# Side-chain changes in a minibinder against a bacterial capsular biosynthesis protein

A phenylalanine on an accessible strand edge, flanked by helices, marked the binding site on this bacterial capsular biosynthesis protein.

Target sequence: MTQAAAPSGLRIAVDLDGTICPIKRPDQSYADLEPLPGAADRLRELRAAGHRVIIITARNMATCQSNLGMVMKNVGKITLDWLERYGIEYDEIYFGKANAHIYIDDRAHRFTSWGEITPELLDDRARER

Starting binder: VTVRFSVDEDFVTATVYMPNPIIGGELRITGSFPRPPDGNDDAPFADFEDFVEVVLDWFRERR

Folding the sequences together gives this model.
């Protein structure tokens, strides 16, 4: 079997709350959150490997009833500052992801930890698509 | 800094392109806004202005 080259230049969409950082408790500010273990390092590694990191977030969409202007006024700066503070590297960020209880998507990886986001995982998922 | 948008049947999508002040290269910050029903022409402009203003203020603090 011919060995496939590792894919380079993948576009990797990454959720924010529950993936890069924990789900915020009601008694916390978003500024109080810390990244989940390994998030900053792995995202940096992904970009160093030539991938584009795209953060997609539904943050504050339920609170603001999908009014993205209000989302940005409420949490836009806090979110962008937080990403910078913790050295989260990304090429794009998309605000206004649909707020949903569950996402069903054939391209999704069900996130459990950053330890499972390995070059081998990415190679396998890219070949399946 | 460039602001571009696209329009489809249901949404206006705005993207702000800027030099990435943290890691270099280009940074893109995107938001999607529902198109209003007929007769509510001001709502998308208000959301658009607020979105762009927050992004530009954030970027200006890092110039």
């Amino acid at each position: 079997m011919t060995q496939a080259a590792a894919p380079s230049g993948l576009r990797i969409a990454v959720d924010l709350d529950g993936t890069i950082c924990p789900i915020k408790r009601p008694d916390q500010s978003y500024a109080d959150l810390e990244p989940l273990p390994g998030a900053a390092d792995r995202l940096r590694e992904l970009r160093a490997a030539g991938h584009r990191v795209i953060i997609i977030t539904a943050r504050n969409m339920a609170t603001c009833q999908s009014n993205l202007g209000m989302v940005m006024k409420n949490v836009g700066k806090i979110t962008l500052d937080w990403l910078e503070r913790y050295g989260i590297e990304y090429d794009e960020i998309y605000f206004g992801k649909a707020n949903a209880h569950i996402y069903i998507d054939d391209r999704a990886h069900r996130f459990t930890s950053w330890g499972e986001i390995t070059p081998e995982l990415l190679d396998d998922r890219a070949r399946e698509r | 800094v460039t602001v571009r948008f696209s329009v489809d049947e249901d949404f206006v999508t705005a993207t702000v392109y800027m030099p990435n002040p943290i890691i270099g290269g280009e940074l893109r910050i995107t938001g999607s806004f529902p198109r209003p029903p007929d007769g509510n022409d001001d709502a998308p402009f208000a959301d658009f202005e607020d979105f762009v203003e927050v992004v530009l203020d954030w970027f200006r603090e890092r110039r």

That residue was target Phe95. The 63-residue binder paired its third strand with the edge and laid its helix across the target's helical surface. Every structure and outcome here was computed, and none was confirmed by experiment. Each mutant was made from the template, meaning the best design up to that point.

## Arg28→Leu and Asp47→Arg

Arg28→Leu with Asp47→Arg left the complex's predicted stability about unchanged, so the template stayed. Leucine removed a positive charge near target Arg52 and kept the strand's backbone hydrogen bonds to target Asp91 and Ile93. Binder helix position 47 only grazed the target with either side chain.

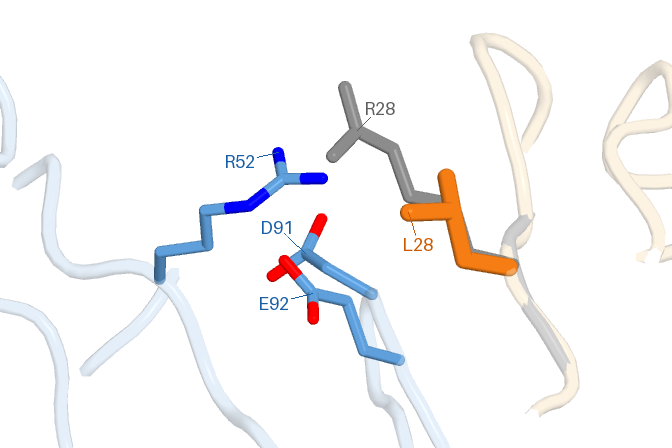
Arg28→Leu near target Arg52, Asp91 and Glu92, with the old side chain gray, the new one orange and target residues blue. Here and below, any dashes link polar atoms that lie close in one sampled model; the description keeps to bonds found in a majority of the models.

## Thr30→Val and Gly31→Leu

Thr30→Val with Gly31→Leu made the modelled interaction neither clearly stronger nor weaker, and neither was kept. Valine, shaped much like threonine, preserved the strand pairing and the contact with target Tyr94. Leucine reached target Leu68, Met72 and Phe95, but losses elsewhere, including binder Phe51's contact with Leu68, may have offset that.

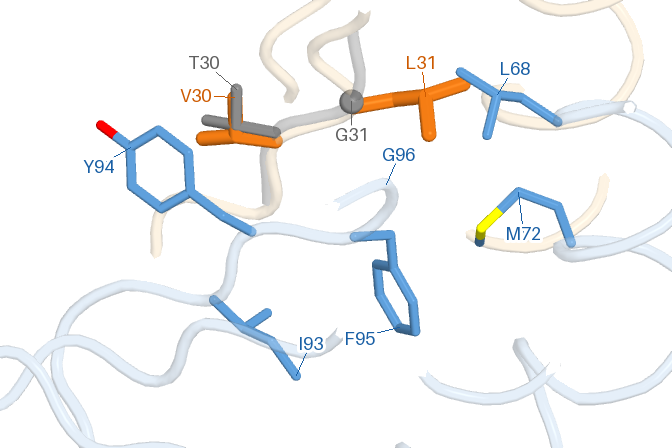
Thr30→Val and Gly31→Leu beside target Leu68, Met72, Tyr94 and Phe95.

## Glu26→Phe and Gly31→Asn

The prediction placed Glu26→Phe with Gly31→Asn far below the template. Both strand positions had made only glancing contact, and the mutant could not be reliably positioned. A polar amide facing target Leu68 and Phe95 may have been costly, though Phe26 could also have been responsible.

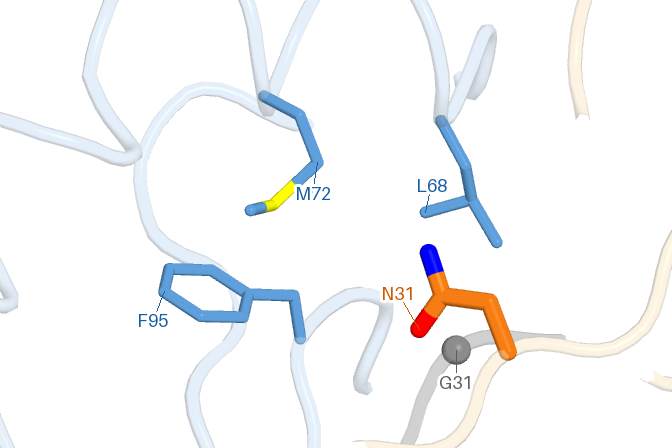
Gly31→Asn with target Leu68, Met72 and Phe95.

## Arg28→Met

For predicted binding, Arg28→Met was inconsequential, and the template stood. Methionine retained the backbone bonds and still lay against target Glu92. Relieving the like-charge approach to target Arg52 apparently bought little by itself.

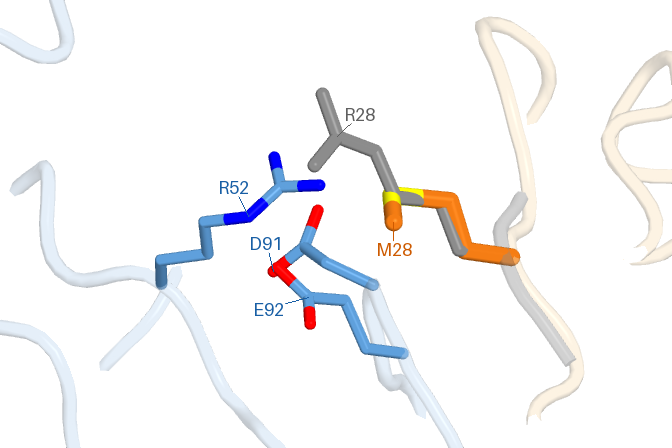
Arg28→Met beside target Arg52, Asp91 and Glu92.

## Ser32→Leu

Ser32→Leu was predicted to stabilize the complex, and this mutant became the template. Serine had hydrogen-bonded to target Tyr94. Leucine instead rested against that ring and target Gly96, while its backbone bonded to target Phe95. Nonpolar contact probably helped the strands pair over a longer stretch.

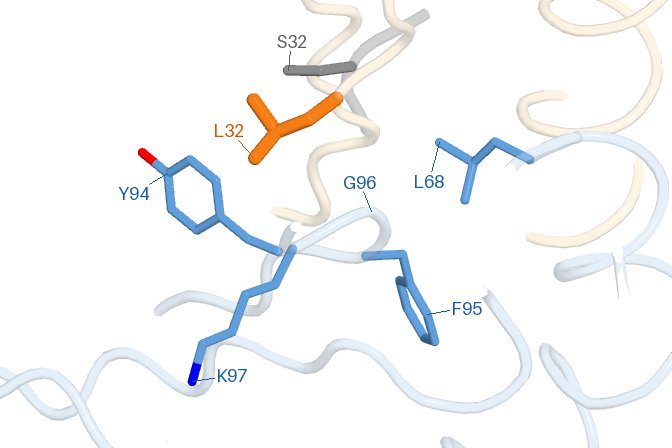
Ser32→Leu near target Tyr94, Phe95 and Gly96.

## Phe33→Met

Relative to the template, Phe33→Met left the computed interaction about as strong, and it was not adopted. Either hydrophobic side chain covered target Leu68 from the strand. Binder Phe48 and Phe51 also met that leucine, without evident benefit.

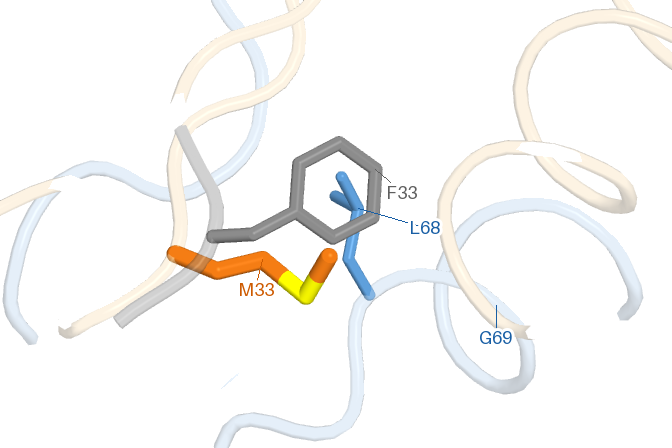
Phe33→Met beside target Leu68 and Gly69.

## Thr30→Val and Leu32→Ser

Thr30→Val with Leu32→Ser ranked below the template in the prediction. Valine preserved threonine's contacts, whereas serine gave up the packing against target Tyr94 and Gly96 and the backbone bond to Phe95. Losing the leucine was the likelier cause.

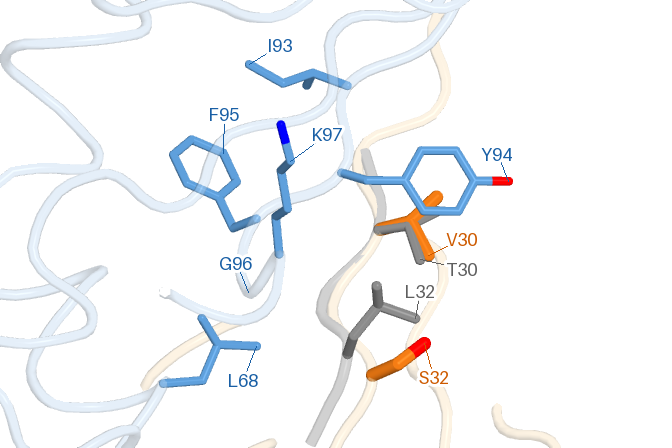
Thr30→Val and Leu32→Ser along target Ile93, Tyr94, Phe95 and Gly96.

## Leu27→Gly and Glu61→Tyr

Leu27→Gly with Glu61→Tyr was harmful to predicted binding. Glycine, a poor strand former, removed the side chain that had met target Tyr90. On the binder's helix, tyrosine abolished the salt bridge to target Lys77. Either loss could have mattered.

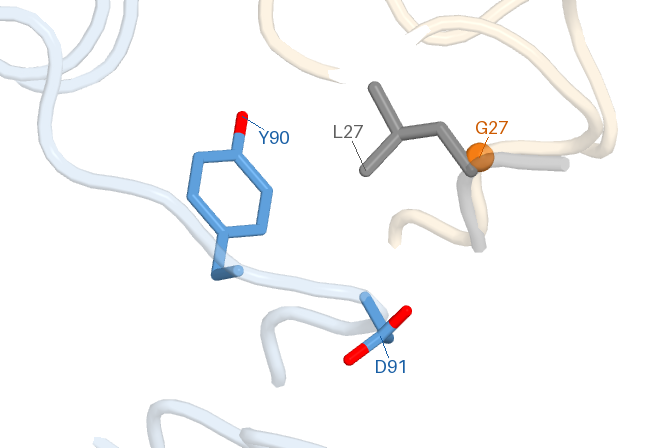
Leu27→Gly near target Tyr90 and Asp91.

## Phe51→Val

Phe51→Val greatly destabilized the modelled complex. The ring had reached from the binder's helix to target Met72, and with valine no dependable binding arrangement emerged. A short, branched side chain plausibly left a cavity or suited the helix poorly.

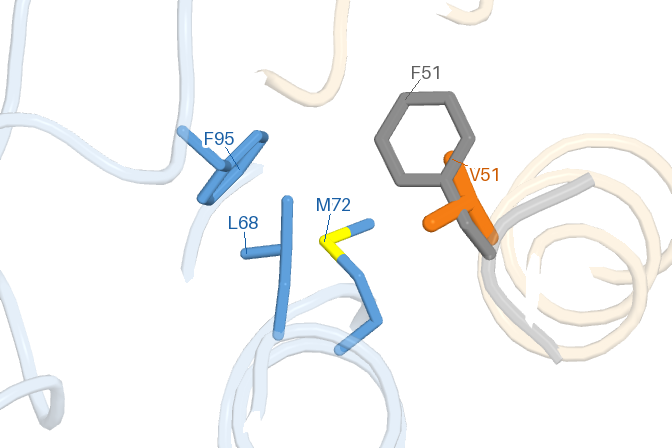
Phe51→Val with target Leu68, Met72 and Phe95.

## Ile29→Phe, Phe51→Trp and Val54→Leu

Together, Ile29→Phe, Phe51→Trp and Val54→Leu made the predicted interaction far weaker. Binder Ile29 had nestled among target Leu80, Ile93 and Phe95, with the two helix residues against target Met72. Enlarging all three may have overfilled this core, but the mutant's placement was too uncertain to tell.

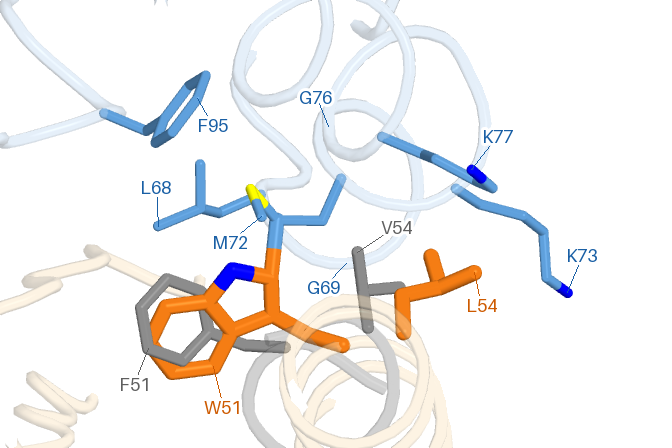
Val54→Leu and Phe51→Trp with target Leu68, Met72, Gly76 and Phe95.

## Phe33→Met and Asp47→Ala

Modelling put Phe33→Met with Asp47→Ala above the template, and both were carried forward. Methionine maintained contact with target Leu68, joined by binder Phe48 and Phe51, while alanine only brushed the target near Gly69. Since Phe33→Met alone had been neutral, alanine probably made the difference, perhaps by removing a charge beside a hydrophobic patch.

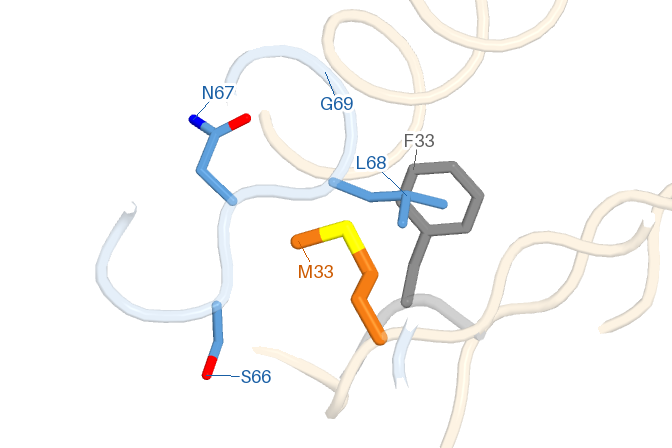
Phe33→Met near target Ser66, Asn67, Leu68 and Gly69.

## Ile23→Asp and Trp58→Lys

For computed binding, Ile23→Asp with Trp58→Lys was harmful. The loop aspartate formed a salt bridge with target Arg47, and the helix lysine paired with target Asp81 and Glu84. However, binder Ile29 lost target Leu80, and binder Arg62 lost its bridge to Asp81. The new charge pairs apparently could not replace bulky nonpolar side chains.

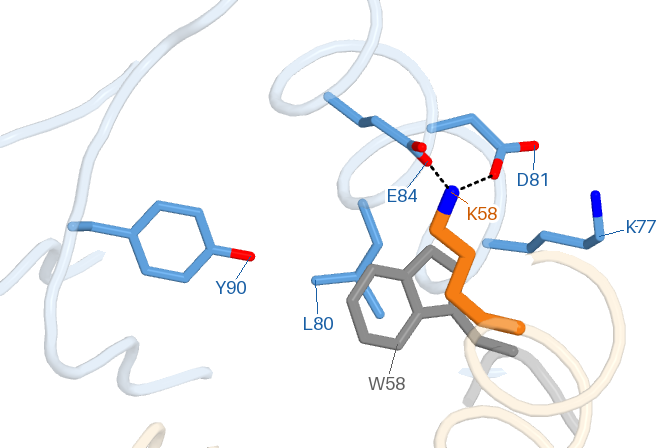
Trp58→Lys among target Lys77, Leu80, Asp81 and Glu84.

## Thr30→Phe and Arg62→Lys

Thr30→Phe with Arg62→Lys was predicted to destabilize the complex severely. Phenylalanine kept the strand pairing and added contact with target Glu92, while lysine preserved the helix's salt bridges to target Asp81 and Glu84. The contacts did not explain the drop.

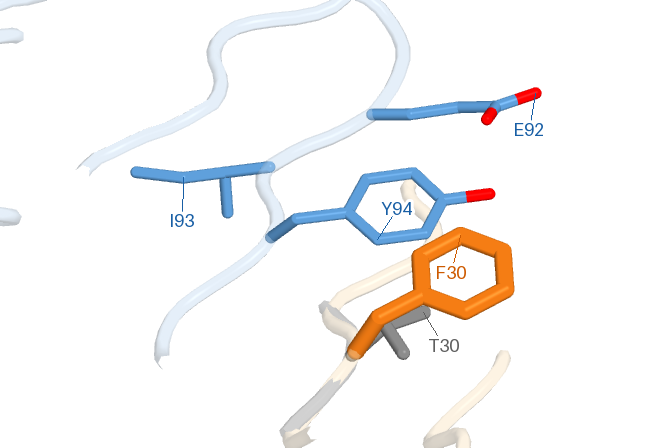
Thr30→Phe beside target Glu92, Ile93 and Tyr94.

## Val54→Ala

Relative to the template, Val54→Ala weakened the expected interaction. Alanine still touched target Met72 but no longer reached target Gly76. Because glycine has no side chain, the binder's helix probably had to supply the bulk there.

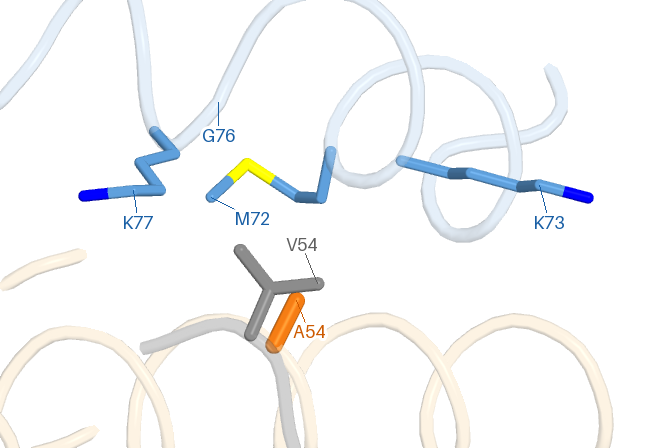
Val54→Ala facing target Met72, Lys73, Gly76 and Lys77.

## Arg28→Ala, Ile29→Phe and Arg62→Trp

The mutant carrying Arg28→Ala, Ile29→Phe and Arg62→Trp fell far below the template in the prediction. Alanine kept the backbone bonds, but phenylalanine lost contact with target Phe95, and tryptophan could not form salt bridges with target Asp81 and Glu84. Given position 28's earlier tolerance, the other two changes were the stronger suspects.

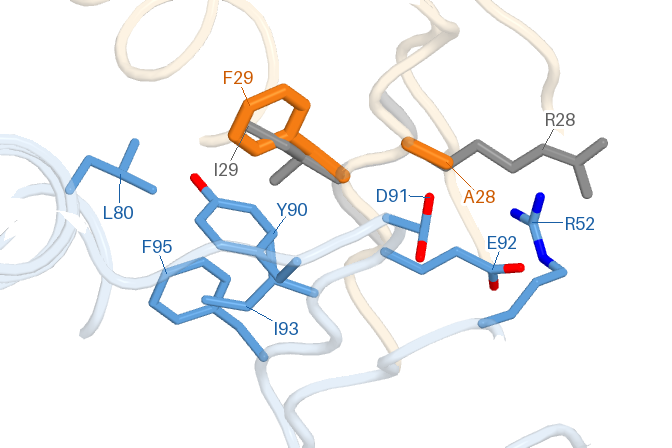
Arg28→Ala and Ile29→Phe near target Arg52, Leu80, Ile93 and Phe95.

## Leu27→Ala, Arg28→Asn and Asp50→Arg

Leu27→Ala, Arg28→Asn and Asp50→Arg were together very harmful to modelled binding. Asparagine maintained the strand pairing, but alanine fell short of target Tyr90, and arginine broke the helix's salt bridge to target Lys73. Their separate costs remained unresolved.

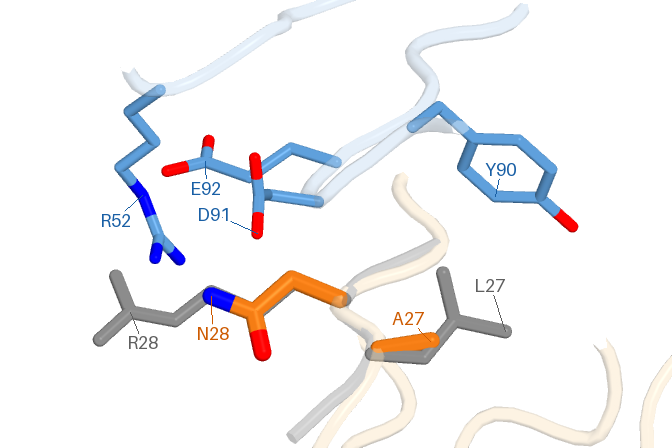
Arg28→Asn and Leu27→Ala beside target Arg52, Tyr90, Asp91 and Glu92.

## Thr30→Asn and Gly31→Ser

Thr30→Asn with Gly31→Ser strongly destabilized the predicted complex. The backbone pairing survived, but serine now contacted target Leu68 and binder Phe51 no longer did. Asparagine's low strand preference and a hydroxyl in nonpolar surroundings were both plausible causes.

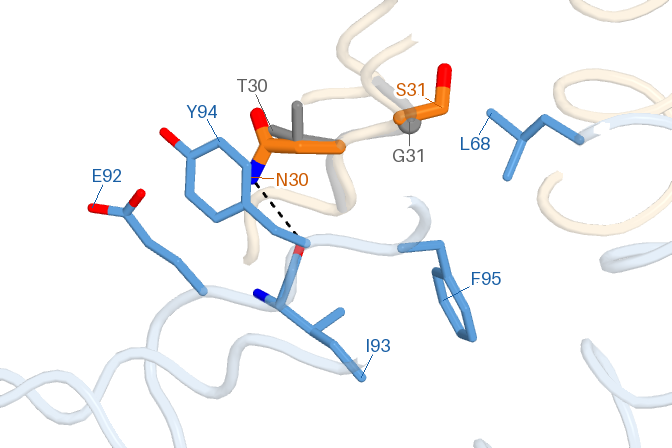
Thr30→Asn and Gly31→Ser near target Leu68, Ile93, Tyr94 and Phe95.

## Asp50→Tyr and Trp58→Val

Asp50→Tyr with Trp58→Val made the computed interaction much weaker. Both helix positions still touched the target, but tyrosine forfeited the salt bridge to target Lys73, and valine the hydrogen bond to target Asp81. Binder Ile29 and Val54 also lost contacts, suggesting a looser core.

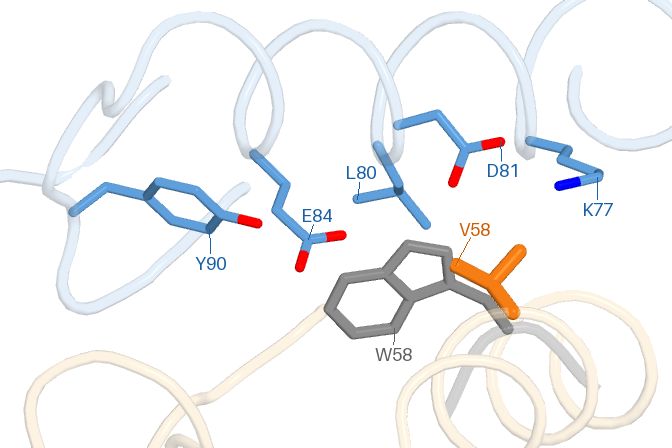
Trp58→Val facing target Lys77, Leu80 and Asp81.

## Arg28→Met, Thr30→Val and Phe48→Leu

The prediction placed Arg28→Met, Thr30→Val and Phe48→Leu together above the template, and all three were kept. Methionine removed the charge near target Arg52, strand-favoring valine stayed against target Tyr94, and the helix leucine still met target Leu68. Elsewhere, binder Asn20 bonded to target Tyr90's backbone, and binder Ile22 reached target Gly87 and Ile88. No single change could be credited.

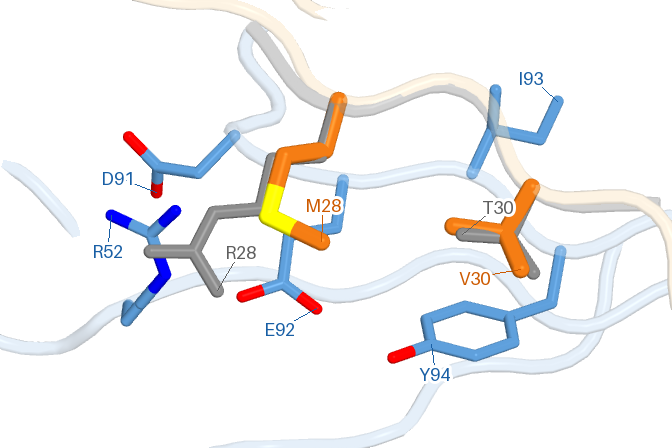
Arg28→Met and Thr30→Val beside target Arg52, Glu92, Ile93 and Tyr94.

## What this target wanted from a binder

The best design carried Arg28→Met, Thr30→Val, Ser32→Leu, Phe33→Met, Asp47→Ala and Phe48→Leu. Its predicted binding was far better than the starting binder's, and its interface was modelled with confidence.

Final binder: VTVRFSVDEDFVTATVYMPNPIIGGELMIVGLMPRPPDGNDDAPFAALEDFVEVVLDWFRERR

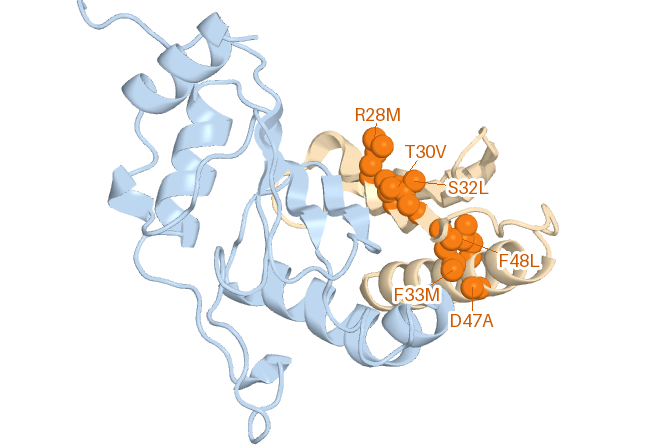
The final complex, with the target pale blue, the binder pale orange and side chains that differ from the start as orange spheres.

The predictions favored a binder strand paired through positions 28, 30 and 32 with target Asp91, Ile93 and Phe95. Position 28 tolerated arginine or methionine, threonine or valine suited 30, and leucine at 32 gave the clearest individual gain. Hydrophobic packing came from binder Ile23, Leu27, Ile29, Phe51, Val54 and Trp58, with nonpolar residues at 33 and 48 covering target Leu68 and a small, neutral Ala47 nearby. Around that core, the favored designs matched binder Asp50 to target Lys73, binder Glu61 to target Lys77, and binder Arg62 to target Asp81 and Glu84.

The predictions disfavored shrinking binder Phe51 or Val54. Less certainly, because the changes came in groups, they also argued against trimming Leu27 or Trp58, aromatic rings at 29 or 30, polar side chains at 31, and giving up the helix's salt bridges.